Q: The target is an HPF/RaiA family ribosome-associated protein from an unclassified Ekhidna: MDYIDMDIQVTPVNFNASQDLISHMKDYFMKLTKYNDQITSMDIFLESISDEKADKLVKLKILAPGHELYLQSNKEDFVTAAQDVYDRMKRQLTDQKEIDKDNRQNRPDKVY

The starting binder is a nanobody, numbered sequentially along its chain: EVQLVESGGGLVQAGGSLRLSCVASGIITDNDHMAWYRQPPGNERDWVATIGGRTVARADSVKGRFTVSRDNAKNTLYLQMNSLEPEDTATYYCWDIDRDIWGQGTLVTVSS

Predicted structure:
């Protein structure tokens, strides 16, 4: 069986994240492979930012053949921010799959 | 209810190999995200690898040495461990991420 080897990295920016948080982020975002089986890397950044209420920022970069996708969200905590990024990335991956299918049939380059 | 049982652990000398199995009592499909974790004696549980569909992500410390595979017909997840080092000594756990079910673990001891 041929498996796709994917790189996934979680980088807490300027703070020490618990191993539980790092592991949660890796396993949570790995679920996005349900929507695109060609992903080759995921880079996740966790940051504290200057905001009164929504000071936890999650950034996600996904690489797949021919595509680089990037989303971020800041919320009151990292788990909530990750959920927002996940839901929005799921939508983009699902939409990208439909665009790729159309391109294989010689359809226009941009559909939005 | 699905149960997970790990096996294949034991005592091995550095440089040796072991293959761990995680057998599920219920049906496991490619839509299920499964992981291997390990807990070294006296330390926190560390992520080893995650598999979802045909995609595998592994910790940098085990890349090139550990291989993850799944046999859906046998409802079994495998961890092939090669070039074992004393630092690989740990109790290895299988986790069904989607169901939040952990196995009870299998001990791997790597002697120098």
């Amino acid at each position: 069986m041929d498996y796709i080897d994917m790189d996934i990295q979680v980088t807490p920016v300027n703070f020490n994240a618990s191993q539980d948080l790092i592991s949660h982020m890796k396993d949570y975002f790995m679920k996005l492979t349900k929507y695109n089986d060609q992903i080759t890397s995921m880079d996740i950044f966790l940051e504290s930012i200057s905001d009164e209420k929504a000071d936890k920022l999650v950034k996600l970069k996904i690489l797949a053949p021919g595509h680089e996708l990037y989303l971020q969200s800041n919320k009151e905590d990292f788990v909530t921010a990750a959920q927002d990024v996940y839901d929005r990335m799921k939508r983009q991956l699902t939409d990208q799959k439909e665009i790729d299918k159309d391109n294989r049939q010689n359809r226009p380059d941009k559909v939005y | 209810e699905v149960q997970l049982v790990e096996s294949g652990g034991g005592l091995v000398q550095a440089g040796g190999s072991l293959r761990l199995s995680c057998v599920a009592s219920g049906i496991i499909t490619d839509n299920d995200h499964m992981a291997w974790y390990r807990q070294p004696p006296g330390n926190e549980r560390d992520w080893v690898a995650t598999i979802g569909g045909r995609t595998v992500a592994r910790a940098d410390s085990v890349k090139g040495r550990f291989t993850v595979s799944r046999d859906n017909a046998k409802n079994t997840l495998y961890l092939q461990m090669n070039s074992l080092e004393p630092e690989d000594t740990a109790t290895y756990y299988c986790w069904d991420i989607d169901r939040d079910i952990w196995g009870q673990g299998t001990l791997v001891t790597v002697s120098s």

How does it sit on the target?

A: The structures and binding effects described here, however plausible, are computed predictions and not measurements. The binder's CDR2 runs along the target's N-terminal segment, with backbone hydrogen bonds to target Ile4 and Met6. CDR1, CDR3 and framework aromatics cover a target helix bearing Asp27, Met30, Lys31 and Lys34.

Q: Briefly, what does the binder replacement p.Arg54Phe do to binding?

A: It greatly impairs predicted binding. In the starting design, our reference until a variant beats it, CDR2's Arg54 lies against target Met1 and pairs backbones with target Ile4. The variant cannot be placed reliably; perhaps a rigid ring suits this chain end poorly.

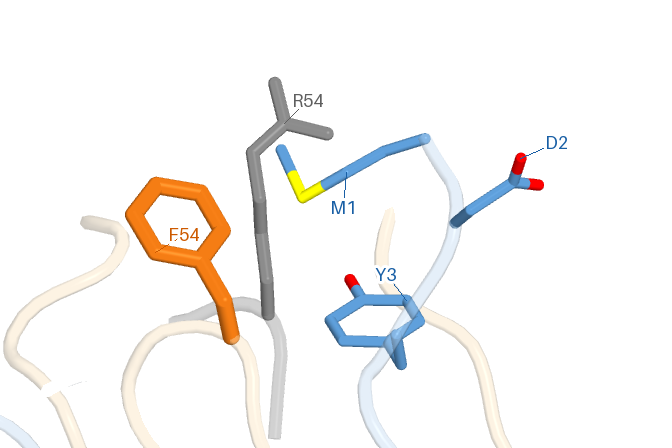
Binder p.Arg54Phe near target Met1, Asp2 and Tyr3, with the old side chain gray, the new one orange and target residues blue. The close-ups each come from a single predicted structure, whose polar contacts are dashed; only those that persist from model to model count as bonds in the text.

Q: In what direction, if any, would p.Ile51Val move binding?

A: Downward, by prediction. Ile51 in CDR2 rests against target Tyr3. Valine is a carbon shorter and may reach the ring less well, though there is no dependable pose to confirm that.

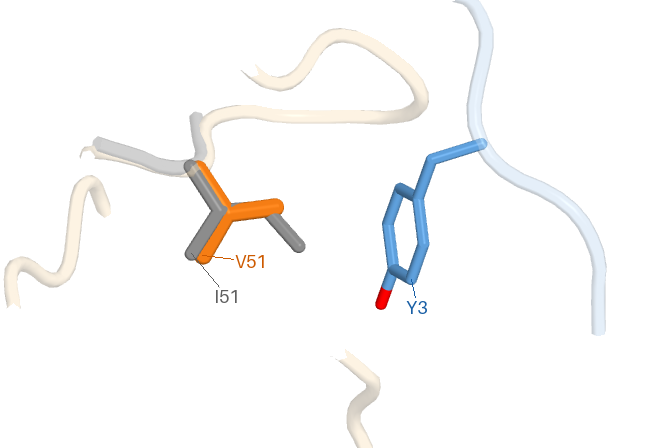
Binder p.Ile51Val beside target Tyr3.

Q: Will the target be bound less tightly after p.Ile97Phe?

A: Yes, far less tightly in the model. CDR3's Ile97 meets target Asp27. The variant's placement is uncertain, but a phenyl ring may be too bulky there.

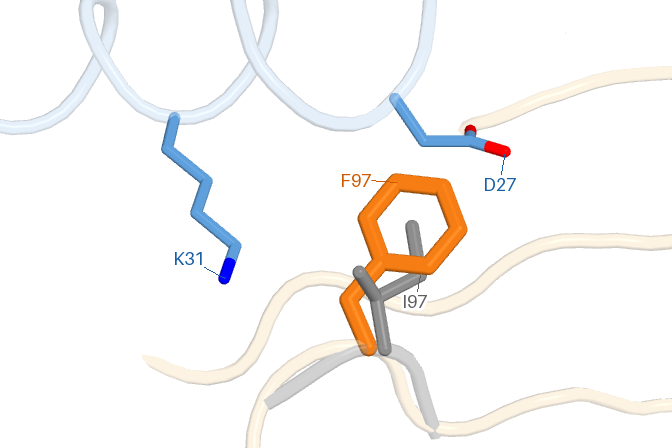
Binder p.Ile97Phe, overlaid on the reference pose, with target Asp27 and Lys31.

Q: What would you anticipate from p.Gly53Glu/p.Arg58Gly?

A: A steep predicted decline. In CDR2, Gly53 grazes target Tyr3 and Arg58 forms a salt bridge with target Asp5. No convincing pose emerges. Removing a positive charge and adding a negative one may suit this acidic segment badly.

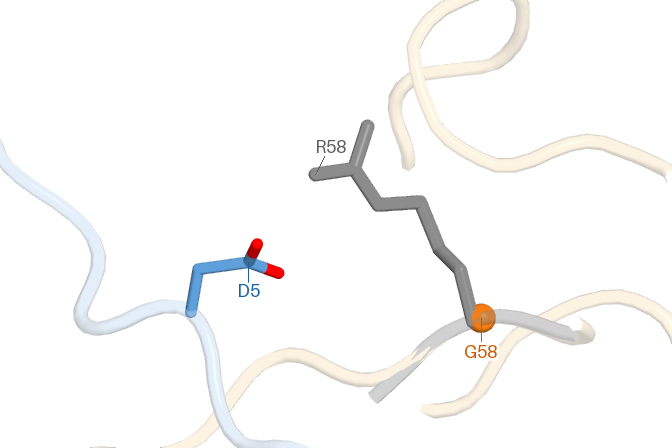
Binder p.Arg58Gly, overlaid on the reference pose, with target Asp5.

Q: Would p.Ala57Phe/p.Arg58His compromise the binder's hold?

A: Yes, severely, the prediction says. The binder's small Ala57 fits against target Met6 and Met30, where phenylalanine could crowd, and histidine is a poor stand-in for Arg58's charge. Without a trustworthy pose, either could be responsible.

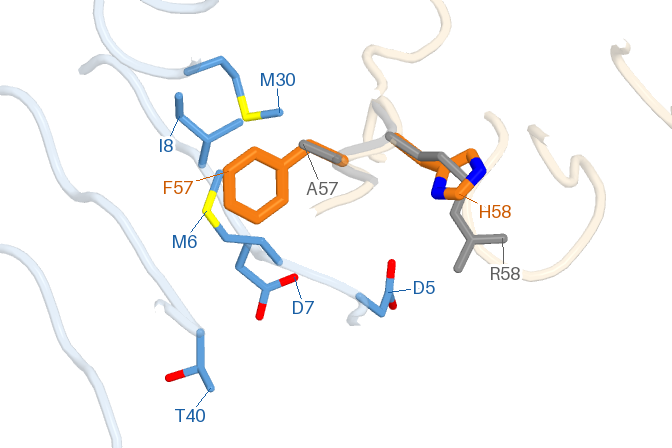
Binder p.Ala57Phe/p.Arg58His, overlaid on the reference pose, near target Asp5, Met6 and Met30.

Q: And the effect of p.Arg54Lys/p.Arg58Leu, briefly?

A: Predicted binding is badly impaired, and the complex is poorly defined. Lysine keeps the binder's charge near target Met1, but leucine cannot form the salt bridge to target Asp5, a plausible though unisolated cause.

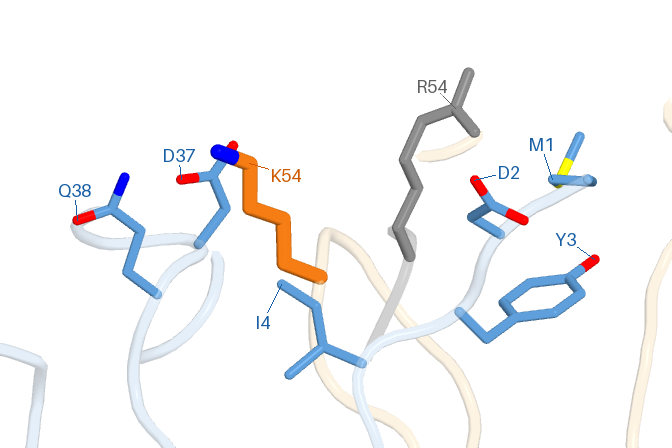
Binder p.Arg54Lys, overlaid on the reference pose, near target Met1, Asp2 and Ile4.

Q: Which way would p.Asn31Glu/p.Arg58Asn move binding?

A: Sharply downward, as computed, with no reliable placement. CDR1's Asn31 only brushes target Lys34, so suspicion again falls on losing the binder's Arg58, although it has not been replaced alone.

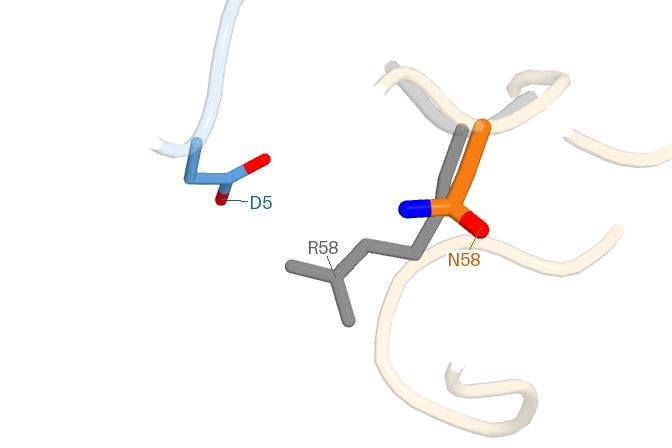
Binder p.Arg58Asn beside target Asp5.

Q: Is the target held less tightly after p.Gly52Phe/p.Arg54Thr?

A: Yes, weaker binding is predicted. CDR2's Gly52 lightly touches target Met30 and Thr33 and may lack room for a ring, while threonine lacks Arg54's reach toward target Met1. The variant's pose is too uncertain to check either idea.

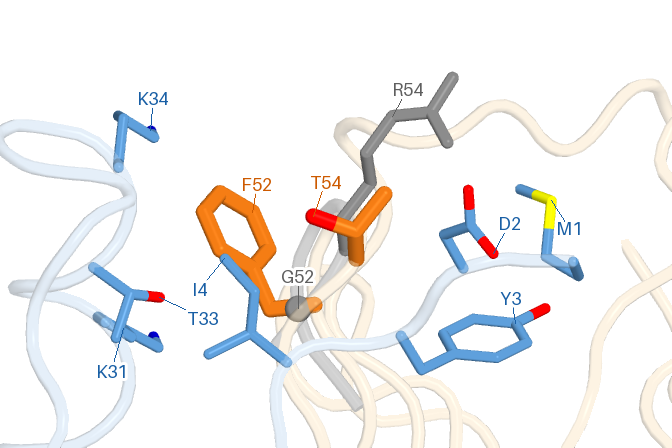
Binder p.Gly52Phe/p.Arg54Thr near target Met1, Ile4 and Thr33.

Q: What outcome would you expect for p.Asp98Gly?

A: A large decline in modelled binding. CDR3's Asp98 forms salt bridges with target Lys31 and Lys34. Glycine can make neither and loosens the backbone, which may be why no clear pose results.

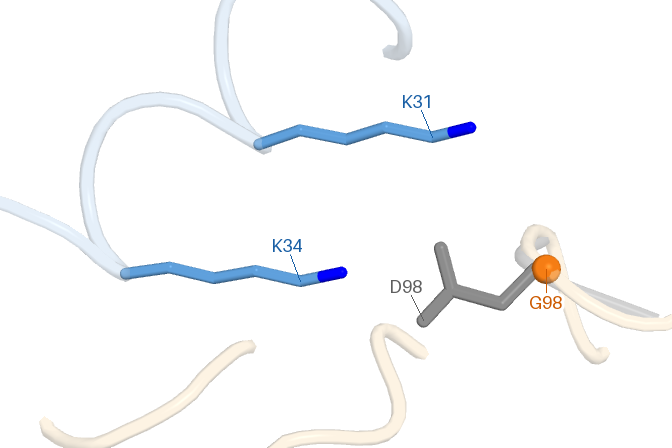
Binder p.Asp98Gly, overlaid on the reference pose, with target Lys31 and Lys34.

Q: Is p.Asn31Asp/p.Thr50Ile likely to weaken the hold?

A: No, it is predicted to tighten, and this variant becomes the reference. Binder residue 31 still only brushes target Lys34. In CDR2, Ile50 gives up threonine's hydrogen bond to target Asp27 but nestles against both Asp27 and Met30, and framework Trp47 now donates a bond to Asp27. Target Met30 also trades binder Ala57 for Thr55 as a neighbour. Better nonpolar cover of that methionine may explain the gain, though the replacements come together.

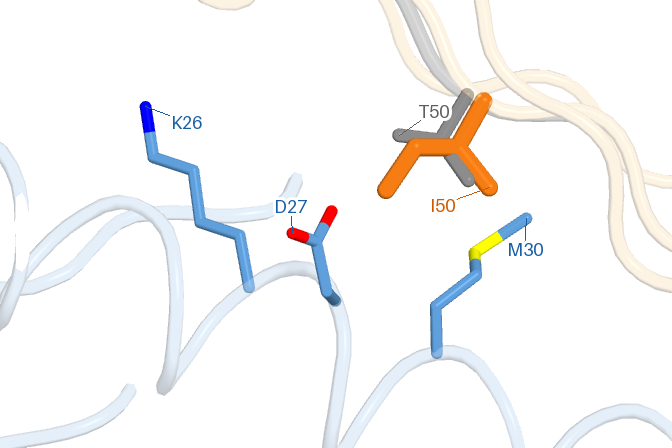
Binder p.Thr50Ile with target Lys26, Asp27 and Met30.

Q: In short, how does p.Ile50Thr/p.Thr55Ile affect binding?

A: It impairs predicted binding. CDR2's Ile55 reaches target Asp37 but cedes target Met30 to binder Ala57. The restored Thr50 loses contact with target Asp27, and the binder's Trp47 loses its hydrogen bond there. Those losses seem to outweigh the added reach.

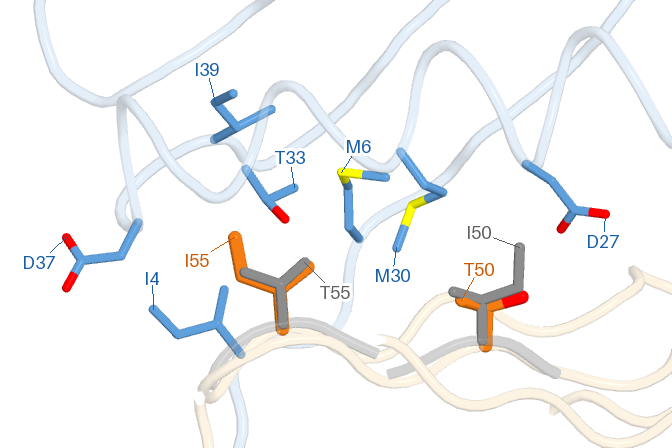
Binder p.Ile50Thr/p.Thr55Ile near target Met6, Asp27, Met30 and Asp37.

Q: Where would p.His33Tyr/p.Thr55Ile take binding?

A: Upward, in the prediction, and both replacements join the reference. CDR1's Tyr33 keeps a hydrogen bond to target Thr33, shifts its other one from the backbone of target Met30 to that of Lys34, and leans on that lysine. Binder Ile55 retains target Met6, Met30 and Thr33 and adds Asp37. A close approach of like charges, binder Glu44 and target Asp20, also disappears. The larger side chains probably fill the interface better, but neither can take sole credit.

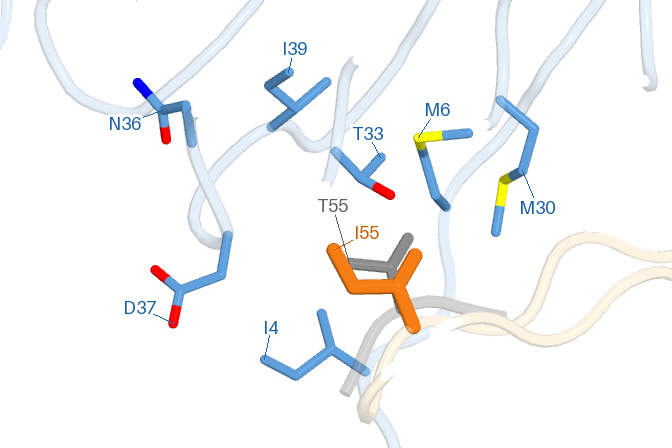
Binder p.Thr55Ile near target Met6, Met30, Thr33 and Asp37.

Q: Will p.Ile97Val leave the target less tightly bound?

A: No, more tightly, as modelled, so Val97 is carried forward. It only skims target Asp27, where isoleucine sat snugly, so the contacts do not explain the gain. Given the phenylalanine result, less bulk may suit this position.

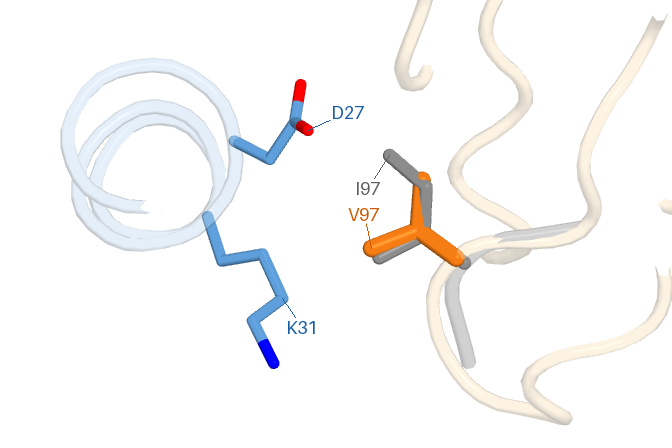
Binder p.Ile97Val with target Asp27 and Lys31.

Q: If you tried p.Asp30Glu/p.Ile50Met, what would you anticipate?

A: A predicted decline. CDR1's Glu30 makes fuller contact with target Met1, binder Met50 still meets target Asp27 and Met30, and binder Ala57 regains the latter. However, binder Glu44 again nears target Asp20. That repulsion or methionine's flexibility might be the cost.

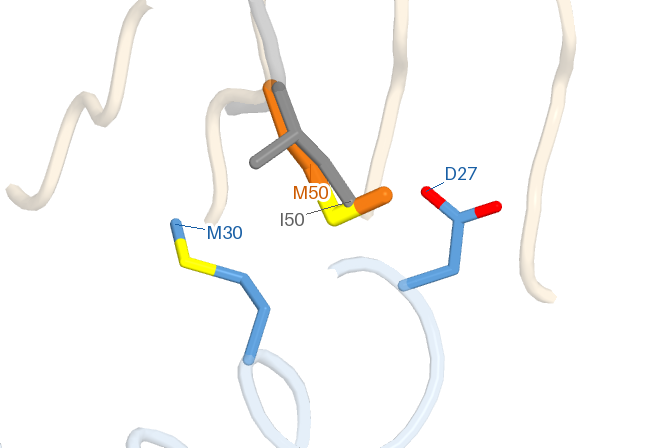
Binder p.Ile50Met with target Asp27 and Met30.

Q: Would p.Trp95Met compromise the hold?

A: Probably not; the computed hold stays about the same, and the reference stands. CDR3's residue 95 nearly loses touch with target Asp27, while binder Val97 closes in on it, perhaps compensating.

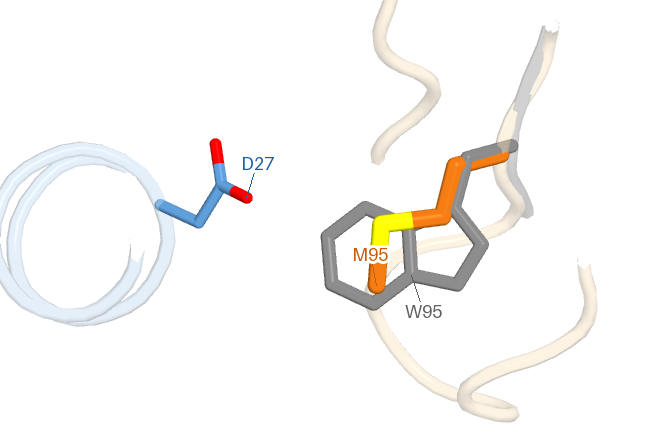
Binder p.Trp95Met beside target Asp27.

Q: Briefly, p.Gly53His/p.Val56Leu and binding?

A: The pair is predicted to impair it. Binder His53 gains contact with target Lys34, and Leu56 keeps valine's backbone bonds and its contact with target Tyr3. But that tyrosine loses framework Ser69 and a hydrogen bond from Arg70's backbone, which may matter more.

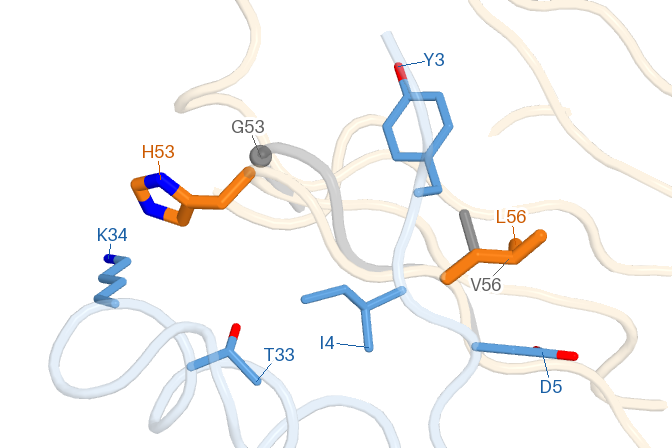
Binder p.Gly53His/p.Val56Leu near target Tyr3, Ile4 and Lys34.

Q: In what direction, if any, would p.Tyr33Phe move binding?

A: Predicted binding roughly stays put, and the reference keeps Tyr33. Phenylalanine loses both hydrogen bonds yet still covers target Met30, Lys31 and Lys34, suggesting that the ring matters more than the hydroxyl.

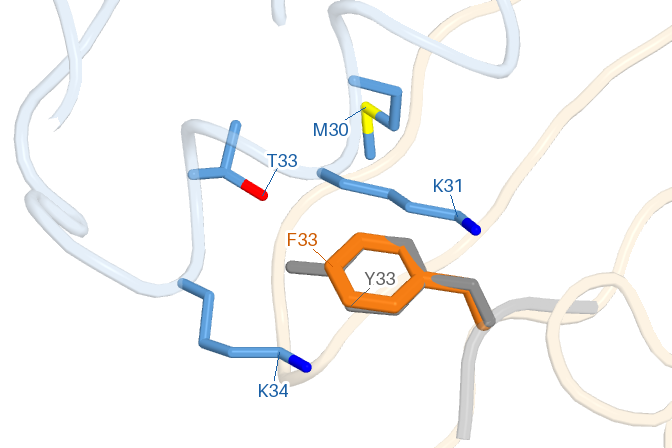
Binder p.Tyr33Phe with target Met30, Lys31, Thr33 and Lys34.

Q: Which design comes out best?

A: The one carrying p.Asn31Asp/p.His33Tyr/p.Thr50Ile/p.Thr55Ile/p.Ile97Val. It has a confidently modelled interface and is predicted to bind far better than the start.

Its sequence is: EVQLVESGGGLVQAGGSLRLSCVASGIITDDDYMAWYRQPPGNERDWVAIIGGRIVARADSVKGRFTVSRDNAKNTLYLQMNSLEPEDTATYYCWDVDRDIWGQGTLVTVSS

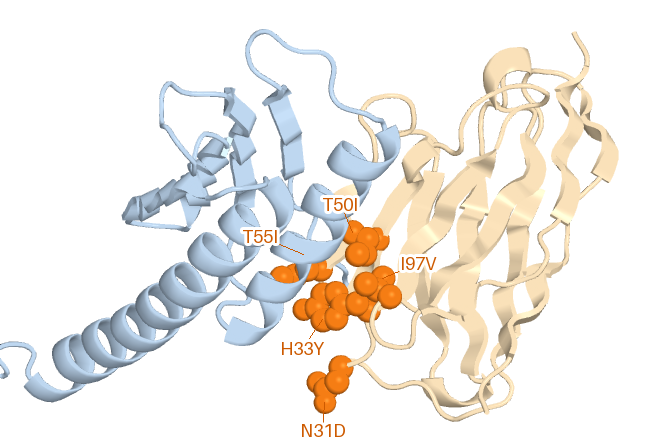
The final complex, with the target pale blue, the binder pale orange and side chains that differ from the start as orange spheres.

Q: What does this target want from a binder?

A: Around target Met30, the predictions favor an aromatic ring at binder position 33 and isoleucines at 50 and 55, though each arrived with another replacement. Binder Tyr37 and Trp47 supply hydrogen bonds to target Asp27. Nearby, binder position 97 does best with a compact valine, while 95 accepts tryptophan or methionine.

Along the target's N-terminal segment, they favor keeping the binder's Ile51 against target Tyr3, with Arg54 and Val56 pairing backbones alongside. Opposite charges appear to matter too: binder Asp98 facing target Lys31, and probably binder Arg58 facing target Asp5. The predictions argue against removing those charges, placing phenylalanine at binder position 54 or 97, or buying new contacts at the expense of those around target Tyr3.